Designing an antibody against a DUF6894 protein

A methionine in one loop of the target lies where two heavy-chain loops of the starting antibody meet, beside a helix bearing leucines and alanines. The target is a DUF6894 domain-containing protein from Alphaproteobacteria, and the binder is an antibody Fv. All structures and outcomes here are computed, not measured.

Target sequence: MPHYHFNVHDGASTLDREGMFLADISAARRQAMLLAGALLEADTDKQRDGRPWLMEVTNQAGEALFRLDFKLTTNAFGPSAL

Starting antibody: VH: QVQLQESGPGLVKPSETLSLTCTVSGGSITSAMISWGWIRQPPGKGLEWIGSILGLRKTTYNPSLKSRVTISVDTSKNQFSLKMNSMTAADTAVYYCARIGPPIDPDDGLQRGQYIGYWGQGTLVTVSS VL: QSALTQPPSVSGAPGQRVAISCTGSSANIGPDSYVHWYQQLPRTAPKLLIYGNDKRPSGVPDRFSGSQSGTSASLVITGLQPEDEADYFCQSNVVGTYILVFGTGTKVTVL

The predicted pose of the binder on its target:
Amino acid sequence: MPHYHFNVHDGASTLDREGMFLADISAARRQAMLLAGALLEADTDKQRDGRPWLMEVTNQAGEALFRLDFKLTTNAFGPSAL
Amino acid sequence: QVQLQESGPGLVKPSETLSLTCTVSGGSITSAMISWGWIRQPPGKGLEWIGSILGLRKTTYNPSLKSRVTISVDTSKNQFSLKMNSMTAADTAVYYCARIGPPIDPDDGLQRGQYIGYWGQGTLVTVSS
Amino acid sequence: QSALTQPPSVSGAPGQRVAISCTGSSANIGPDSYVHWYQQLPRTAPKLLIYGNDKRPSGVPDRFSGSQSGTSASLVITGLQPEDEADYFCQSNVVGTYILVFGTGTKVTVL
């Protein structure tokens, strides 16, 4: 069963040293989305600053498989923006 | 293989601050999927969740205790800690540290929620003048 | 948040079946909820018995089973043994949060 690491970068880097065995990359994407939702909900003040937030998911060898990027943009587009 | 062990004082005076530390062995505290938490049990009574920290970032506290509780981590020592201010006699309890999750079960790929897979042995904290 | 409600005690003779209810509200037990069960032997820490409504961890006998329906959950012990005499607690989360909620606890007595 493949082993995945979920590393978070939001001004500070938290490397997931333990990682998790999951059946495939589809399971890793689901886990990444669950974790991202939980962590972003808890960190609303940092998101109001516009600070970038990302999660990079790697295999055991440290090879990047996919990543999630999140940035809250305020002061949106002018009237009629699409 | 993961083991948790509480350490800290067994006796605290009223109005003082409780500080407890949980030492994790057989696994790394640096795990994105795991919450590390604290539960207490007054003698002869039920279990009360105090709070947890998910992925070393998201703290969640019992709303009834939130104003006086802080959970922190020390990755270099593989430890996490509880600080609880303004202790009273009502806070006398056995305090447990806990490993919560992971929410996606690796055995079947199903979400199983926030369960406590590993408990420490517990440490009695008495609040007495 | 209100605790989950459990009967204070249940009892049975060796070999019998006992069931422990765990009753919540839509705020803490619902269609996307997971209920977990813990066994606490005298003067010991609790131990995970059932998680995710119905899954047994390795080492838990198959005479323990769990289920969840509506706003309630149930733990069933078949073939009751003297060593099953303990306190049993259910636990869930407040829906949409990471706030854990325990049941009031049930003492199982083996007659």

Antibody residues are marked HC (heavy chain) or LC (light chain) and numbered sequentially along each chain; unmarked residues are the target's. Each mutant is built on the current lead, the best design so far, and compared with it.

1. Is the HC L54D mutant at least as good as the current lead? No, it is predicted to fall short. HC Leu54, in CDR-H2, rests against Leu35 and Leu39 on the helix, and with aspartate no reliable binding pose emerges. Burying a charge against leucines is probably too costly.

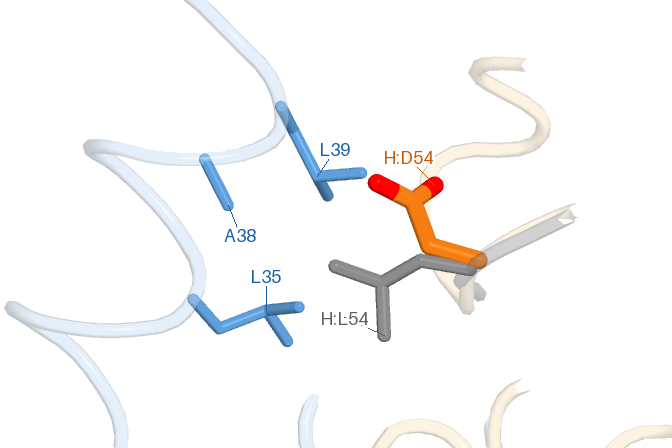
HC L54D near Leu35, Ala38 and Leu39, with the old side chain gray, the new one orange and target residues blue. Only one of the repeated predictions is pictured each time, with dashes for its possible hydrogen bonds; the description keeps to bonds found in a majority of the models.

2. How does HC T30I affect predicted binding? It doesn't, really, and the lead stays. In CDR-H1, threonine and isoleucine both lean on Arg17 and hydrogen-bond to Arg17 and Glu18, backbone to backbone. Such bonds need no particular side chain, which may explain the tolerance.

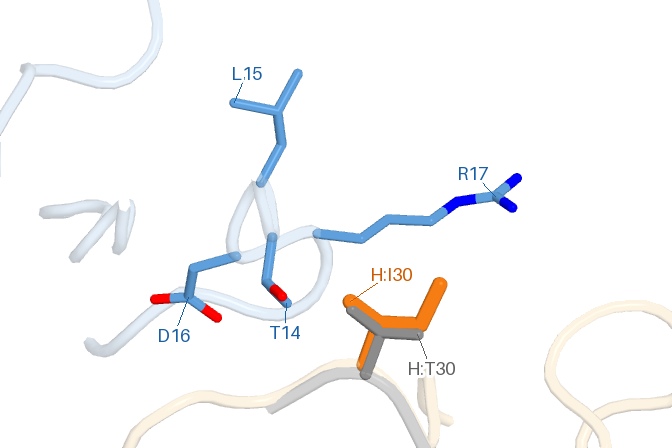
HC T30I beside Thr14, Leu15, Asp16 and Arg17.

3. Does HC G27D gain or lose predicted affinity? It loses affinity. HC Gly27, in CDR-H1, only grazes Glu18, and the mutant has no dependable pose. Aspartate may repel that glutamate, or the loop may need glycine's flexibility.

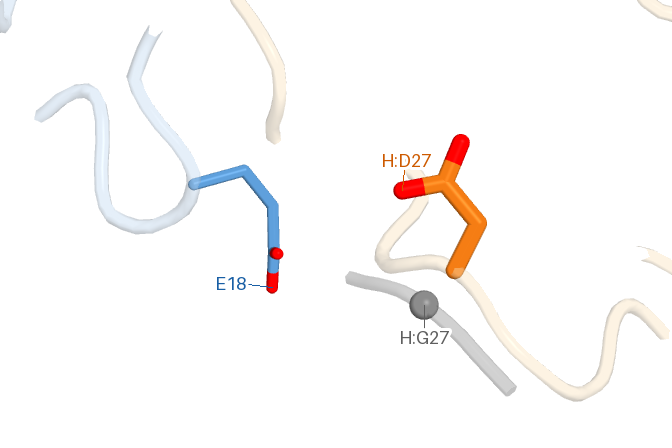
HC G27D near Glu18.

4. Does LC Y98H measure up to the current lead? No, its predicted binding is weaker. LC Tyr98, in CDR-L3, supplies the light chain's contact by lying against Ala38. Histidine leaves the pose uncertain, perhaps because its smaller, more polar ring covers the alanine less well.

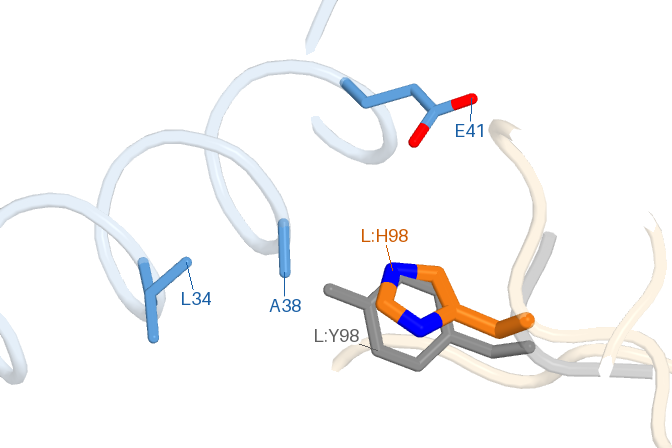
LC Y98H beside Leu34, Ala38 and Glu41.

5. What does HC K58P do to modelled binding? It weakens it. HC Lys58, in CDR-H2, lies along Ala38 and Ala42 and forms a salt bridge with Glu41. The proline mutant finds no convincing pose. Proline has neither lysine's reach nor its charge, and may also distort the backbone.

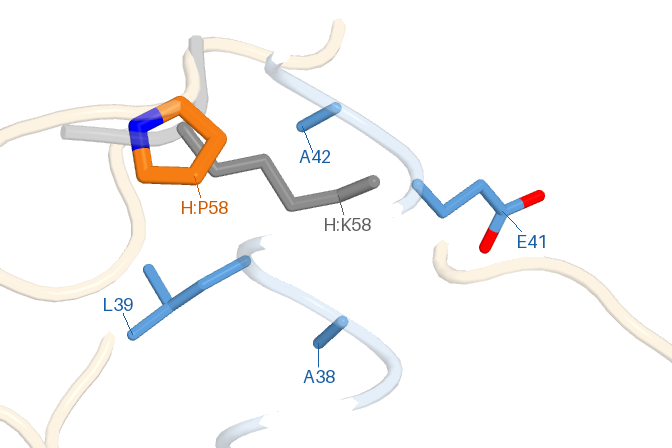
HC K58P near Ala38, Leu39, Glu41 and Ala42.

6. Would you expect HC G109L to gain or lose affinity? It gains in the prediction and becomes the lead. HC Gly109, in CDR-H3, just brushes Arg30, and leucine has no lasting contact, so direct packing cannot explain this.

Instead, the pose shifts. Glu18 gains a salt bridge from HC Arg99 and a hydrogen bond from HC Ser31, while HC Pro106 reaches Leu22. The HC Ser28 bond to Glu18, the HC Arg57 bond to the Val8 backbone and the HC Leu54 contact with Leu39 are lost.

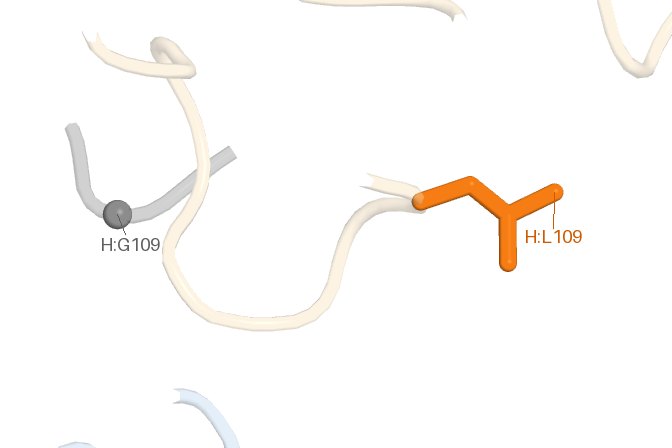
HC G109L, with the earlier antibody laid onto the mutant's pose.

7. Can a mutant combining HC G101H, D108S, L109G and Q111N, all in CDR-H3, match the current lead? Yes, it is predicted to surpass it, and all four mutations carry forward. HC Asp108 only skimmed Gln31 and Leu34, whereas serine makes a backbone hydrogen bond to Arg30. The restored HC Gly109 bonds to Gln31, backbone to backbone. HC Asn111 newly grazes the helix, and HC His101, like the glycine before it, holds no contact.

HC Pro106 also gains a backbone bond to Ala23 and HC Leu54 recovers Leu39, though CDR-H1 gives up its bonds from HC Thr30 to Arg17 and HC Ser31 to Glu18. CDR-H3 may now sit better, but no single mutation can take the credit.

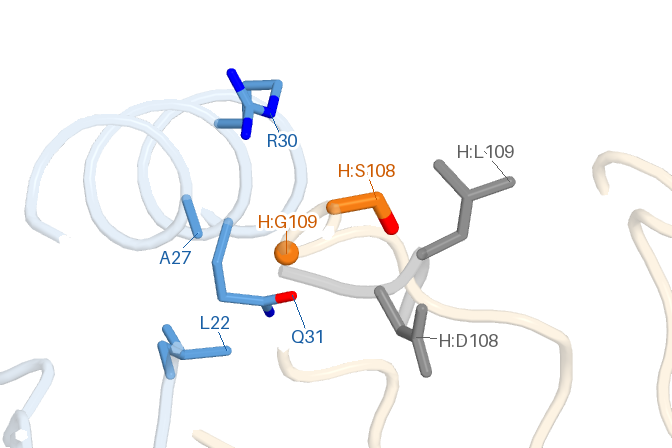
HC L109G and D108S near Leu22, Ala27, Arg30 and Gln31.

8. How is predicted binding affected by HC R99L? Very negatively. HC Arg99, at the base of CDR-H3, pairs with Glu18, while leucine makes no stable contact. HC Met33 also slips off Asp16 and Leu35, and new contacts, including HC Ala32 on Phe6, fail to compensate. The salt bridge probably helps hold this pose together.

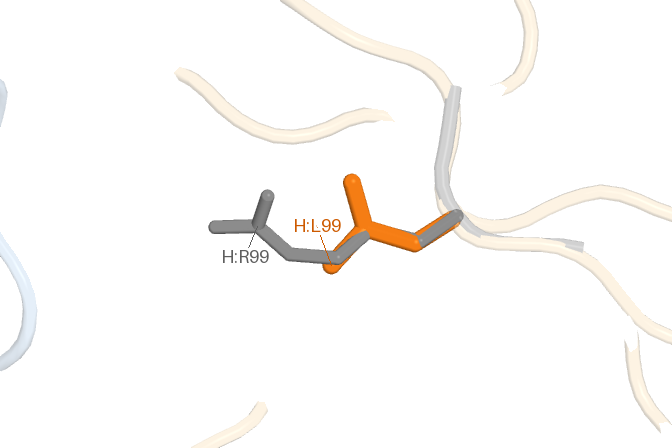
HC R99L, with the earlier antibody laid onto the mutant's pose.

9. Is affinity gained or lost with HC R57Q, P106T, D107E and L110W together? Much is lost in the prediction, and no trustworthy pose remains. In the lead, HC Arg57 of CDR-H2 forms a salt bridge with Asp10, hydrogen-bonds to Thr14 and lies against Val8 and Leu39. In CDR-H3, HC Pro106 meets Met1 and Ala23, HC Asp107 bonds to Arg30, and HC Leu110 covers Leu34. Glutamine cannot keep the salt bridge, but any of these mutations could contribute.

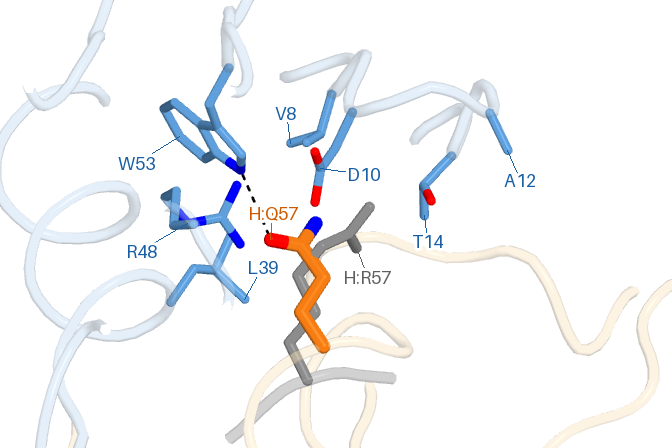
HC R57Q near Val8, Asp10, Ala12, Thr14 and Leu39.

10. Does HC R57W alone keep up with the current lead? No, it is predicted to fall far short, with no settled pose. Arginine offers a flexible stem to Val8 and Leu39 and a charged tip to Asp10. Tryptophan is rigid and neutral, so it probably cannot serve both roles.

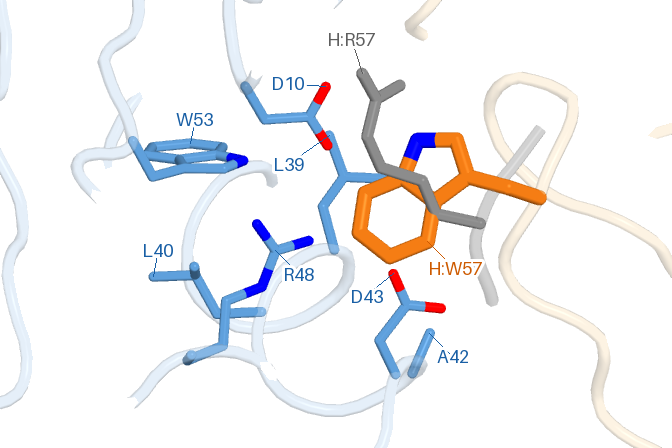
HC R57W near Asp10, Leu39, Ala42, Arg48 and Trp53.

11. What happens to modelled binding with HC M33Y, L56A, R57I and G109W? It suffers badly, and the pose becomes unreliable. HC Met33, in CDR-H1, had nestled among Phe6, Asp16, Met20, Gln31 and Leu35, while HC Leu56 had no regular partner. Tyrosine may crowd that pocket, isoleucine cannot pair with Asp10, and tryptophan may upset the HC Gly109 bond to Gln31. These effects cannot be separated.

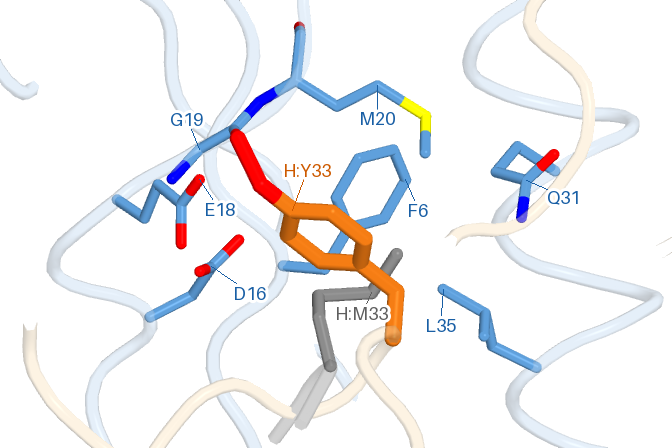
HC M33Y among Phe6, Asp16, Met20, Gln31 and Leu35.

12. Do HC I104V, D107Y and L110Y, with LC N93T, raise or lower predicted affinity? They raise it, and this mutant becomes the lead. HC Val104 keeps isoleucine's contact with Met20 and adds Gln31. HC Tyr107 trades a backbone bond to Arg30 for packing against Met1 and Ala23, and HC Tyr110 covers Arg30 as well as Leu34. HC Asn111 gains a hydrogen bond to Gln31, while LC position 93 stays out of contact. Broader CDR-H3 packing may help, though the credit belongs to the set.

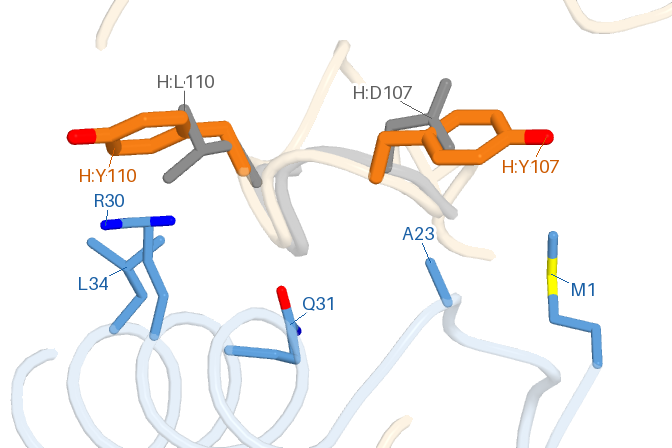
HC D107Y and L110Y near Met1, Ala23, Arg30, Gln31 and Leu34.

13. Does HC P103A reach the bar set by the current lead? Yes, it clears it in the prediction and is kept. Neither proline nor alanine holds a target contact here, but neighboring HC Pro102 now settles against Met20. Removing a rigid ring may let CDR-H3 adjust.

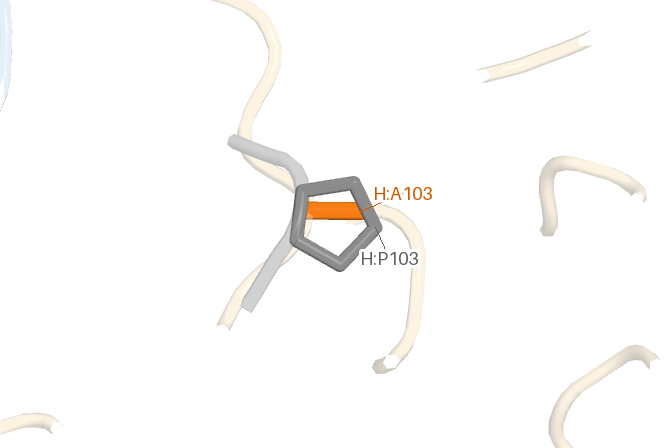
HC P103A in the CDR-H3 loop.

14. How does predicted binding respond to HC Y110F? It hardly changes, so tyrosine stays. In the lead, HC Tyr110 hydrogen-bonds to Arg30 and lies against Arg30 and Leu34. Phenylalanine keeps only the Arg30 packing, suggesting that the hydroxyl adds little.

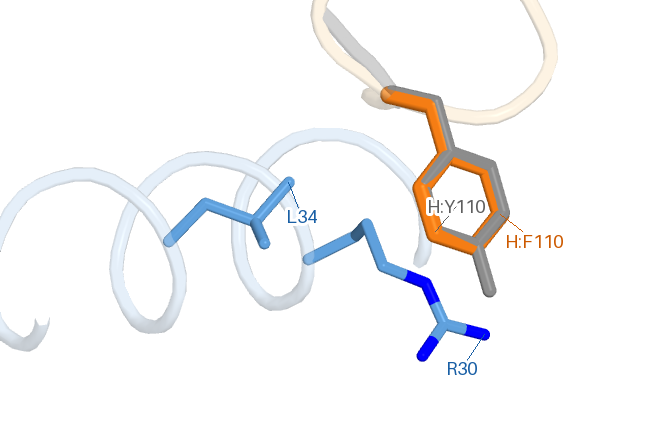
HC Y110F beside Arg30 and Leu34.

15. Does HC M33L bring a gain or a loss in affinity? Neither is predicted, and methionine is retained. Leucine keeps Phe6, Asp16 and Met20 and adds Gly19, but lets go of Gln31 and Leu35. HC Val104 also leaves Gln31, while HC Ile34 and HC Arg99 pack against Glu18. The pocket seems to accept either medium-sized hydrophobic side chain.

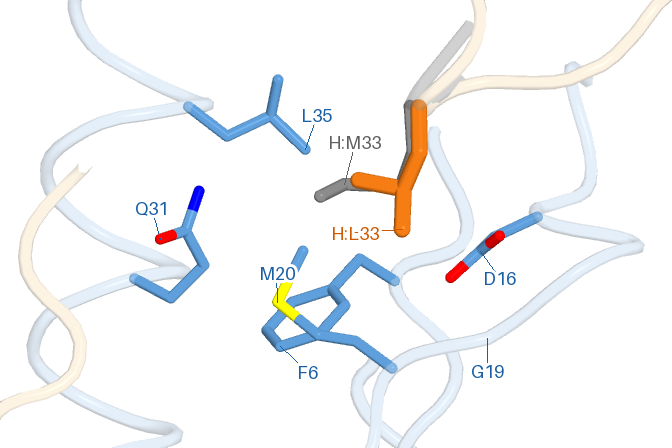
HC M33L among Phe6, Asp16, Gly19, Met20, Gln31 and Leu35.

16. Is HC Y110G as good as the current lead? Yes, it roughly matches it in the prediction, and the lead is unchanged. Glycine loses tyrosine's packing and hydrogen bond, only grazing Arg30, Gln31 and Leu34, and HC Ser108 loses its bond to Arg30. The contacts don't explain the tie, but this side chain appears dispensable.

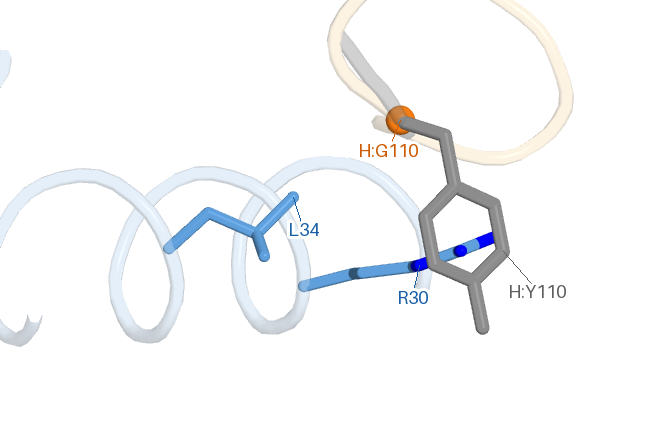
HC Y110G beside Arg30 and Leu34.

The best design is mutant 13, predicted to bind far better than the start and with a confidently modelled interface. It carries HC G101H, P103A, I104V, D107Y, D108S, L110Y and Q111N, plus LC N93T.

Final antibody: VH: QVQLQESGPGLVKPSETLSLTCTVSGGSITSAMISWGWIRQPPGKGLEWIGSILGLRKTTYNPSLKSRVTISVDTSKNQFSLKMNSMTAADTAVYYCARIHPAVDPYSGYNRGQYIGYWGQGTLVTVSS VL: QSALTQPPSVSGAPGQRVAISCTGSSANIGPDSYVHWYQQLPRTAPKLLIYGNDKRPSGVPDRFSGSQSGTSASLVITGLQPEDEADYFCQSTVVGTYILVFGTGTKVTVL

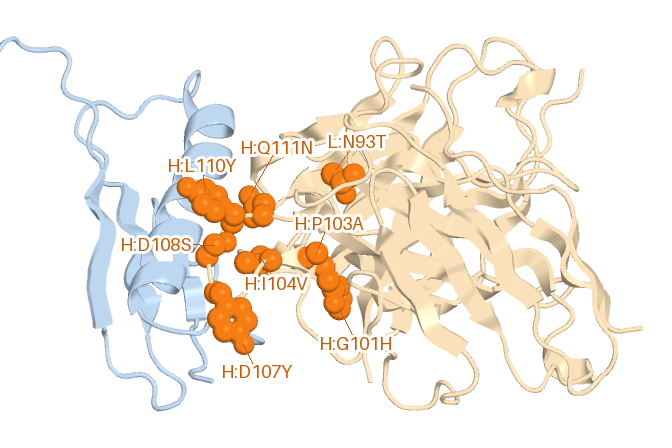
The final complex, with the target pale blue, the antibody pale orange and side chains that differ from the start as orange spheres.

For this target, the predictions favor positive charges facing its acids: HC Arg57 at Asp10, HC Lys58 at Glu41 and HC Arg99 at Glu18. Between them they favor nonpolar packing, with HC Leu54 on Leu35 and Leu39, LC Tyr98 on Ala38, and methionine or leucine at HC position 33 beside Phe6 and Met20.

They also favor a CDR-H3 that spans Met20, Met1, Ala23, Arg30 and Gln31 through packing and hydrogen bonds, though of its retained mutations only HC P103A is supported in isolation. HC positions 30 and 110 tolerate the substitutions tried. The changes to avoid are removing the three positive charges, placing aspartate at HC position 27 or 54, and replacing LC Tyr98 with histidine.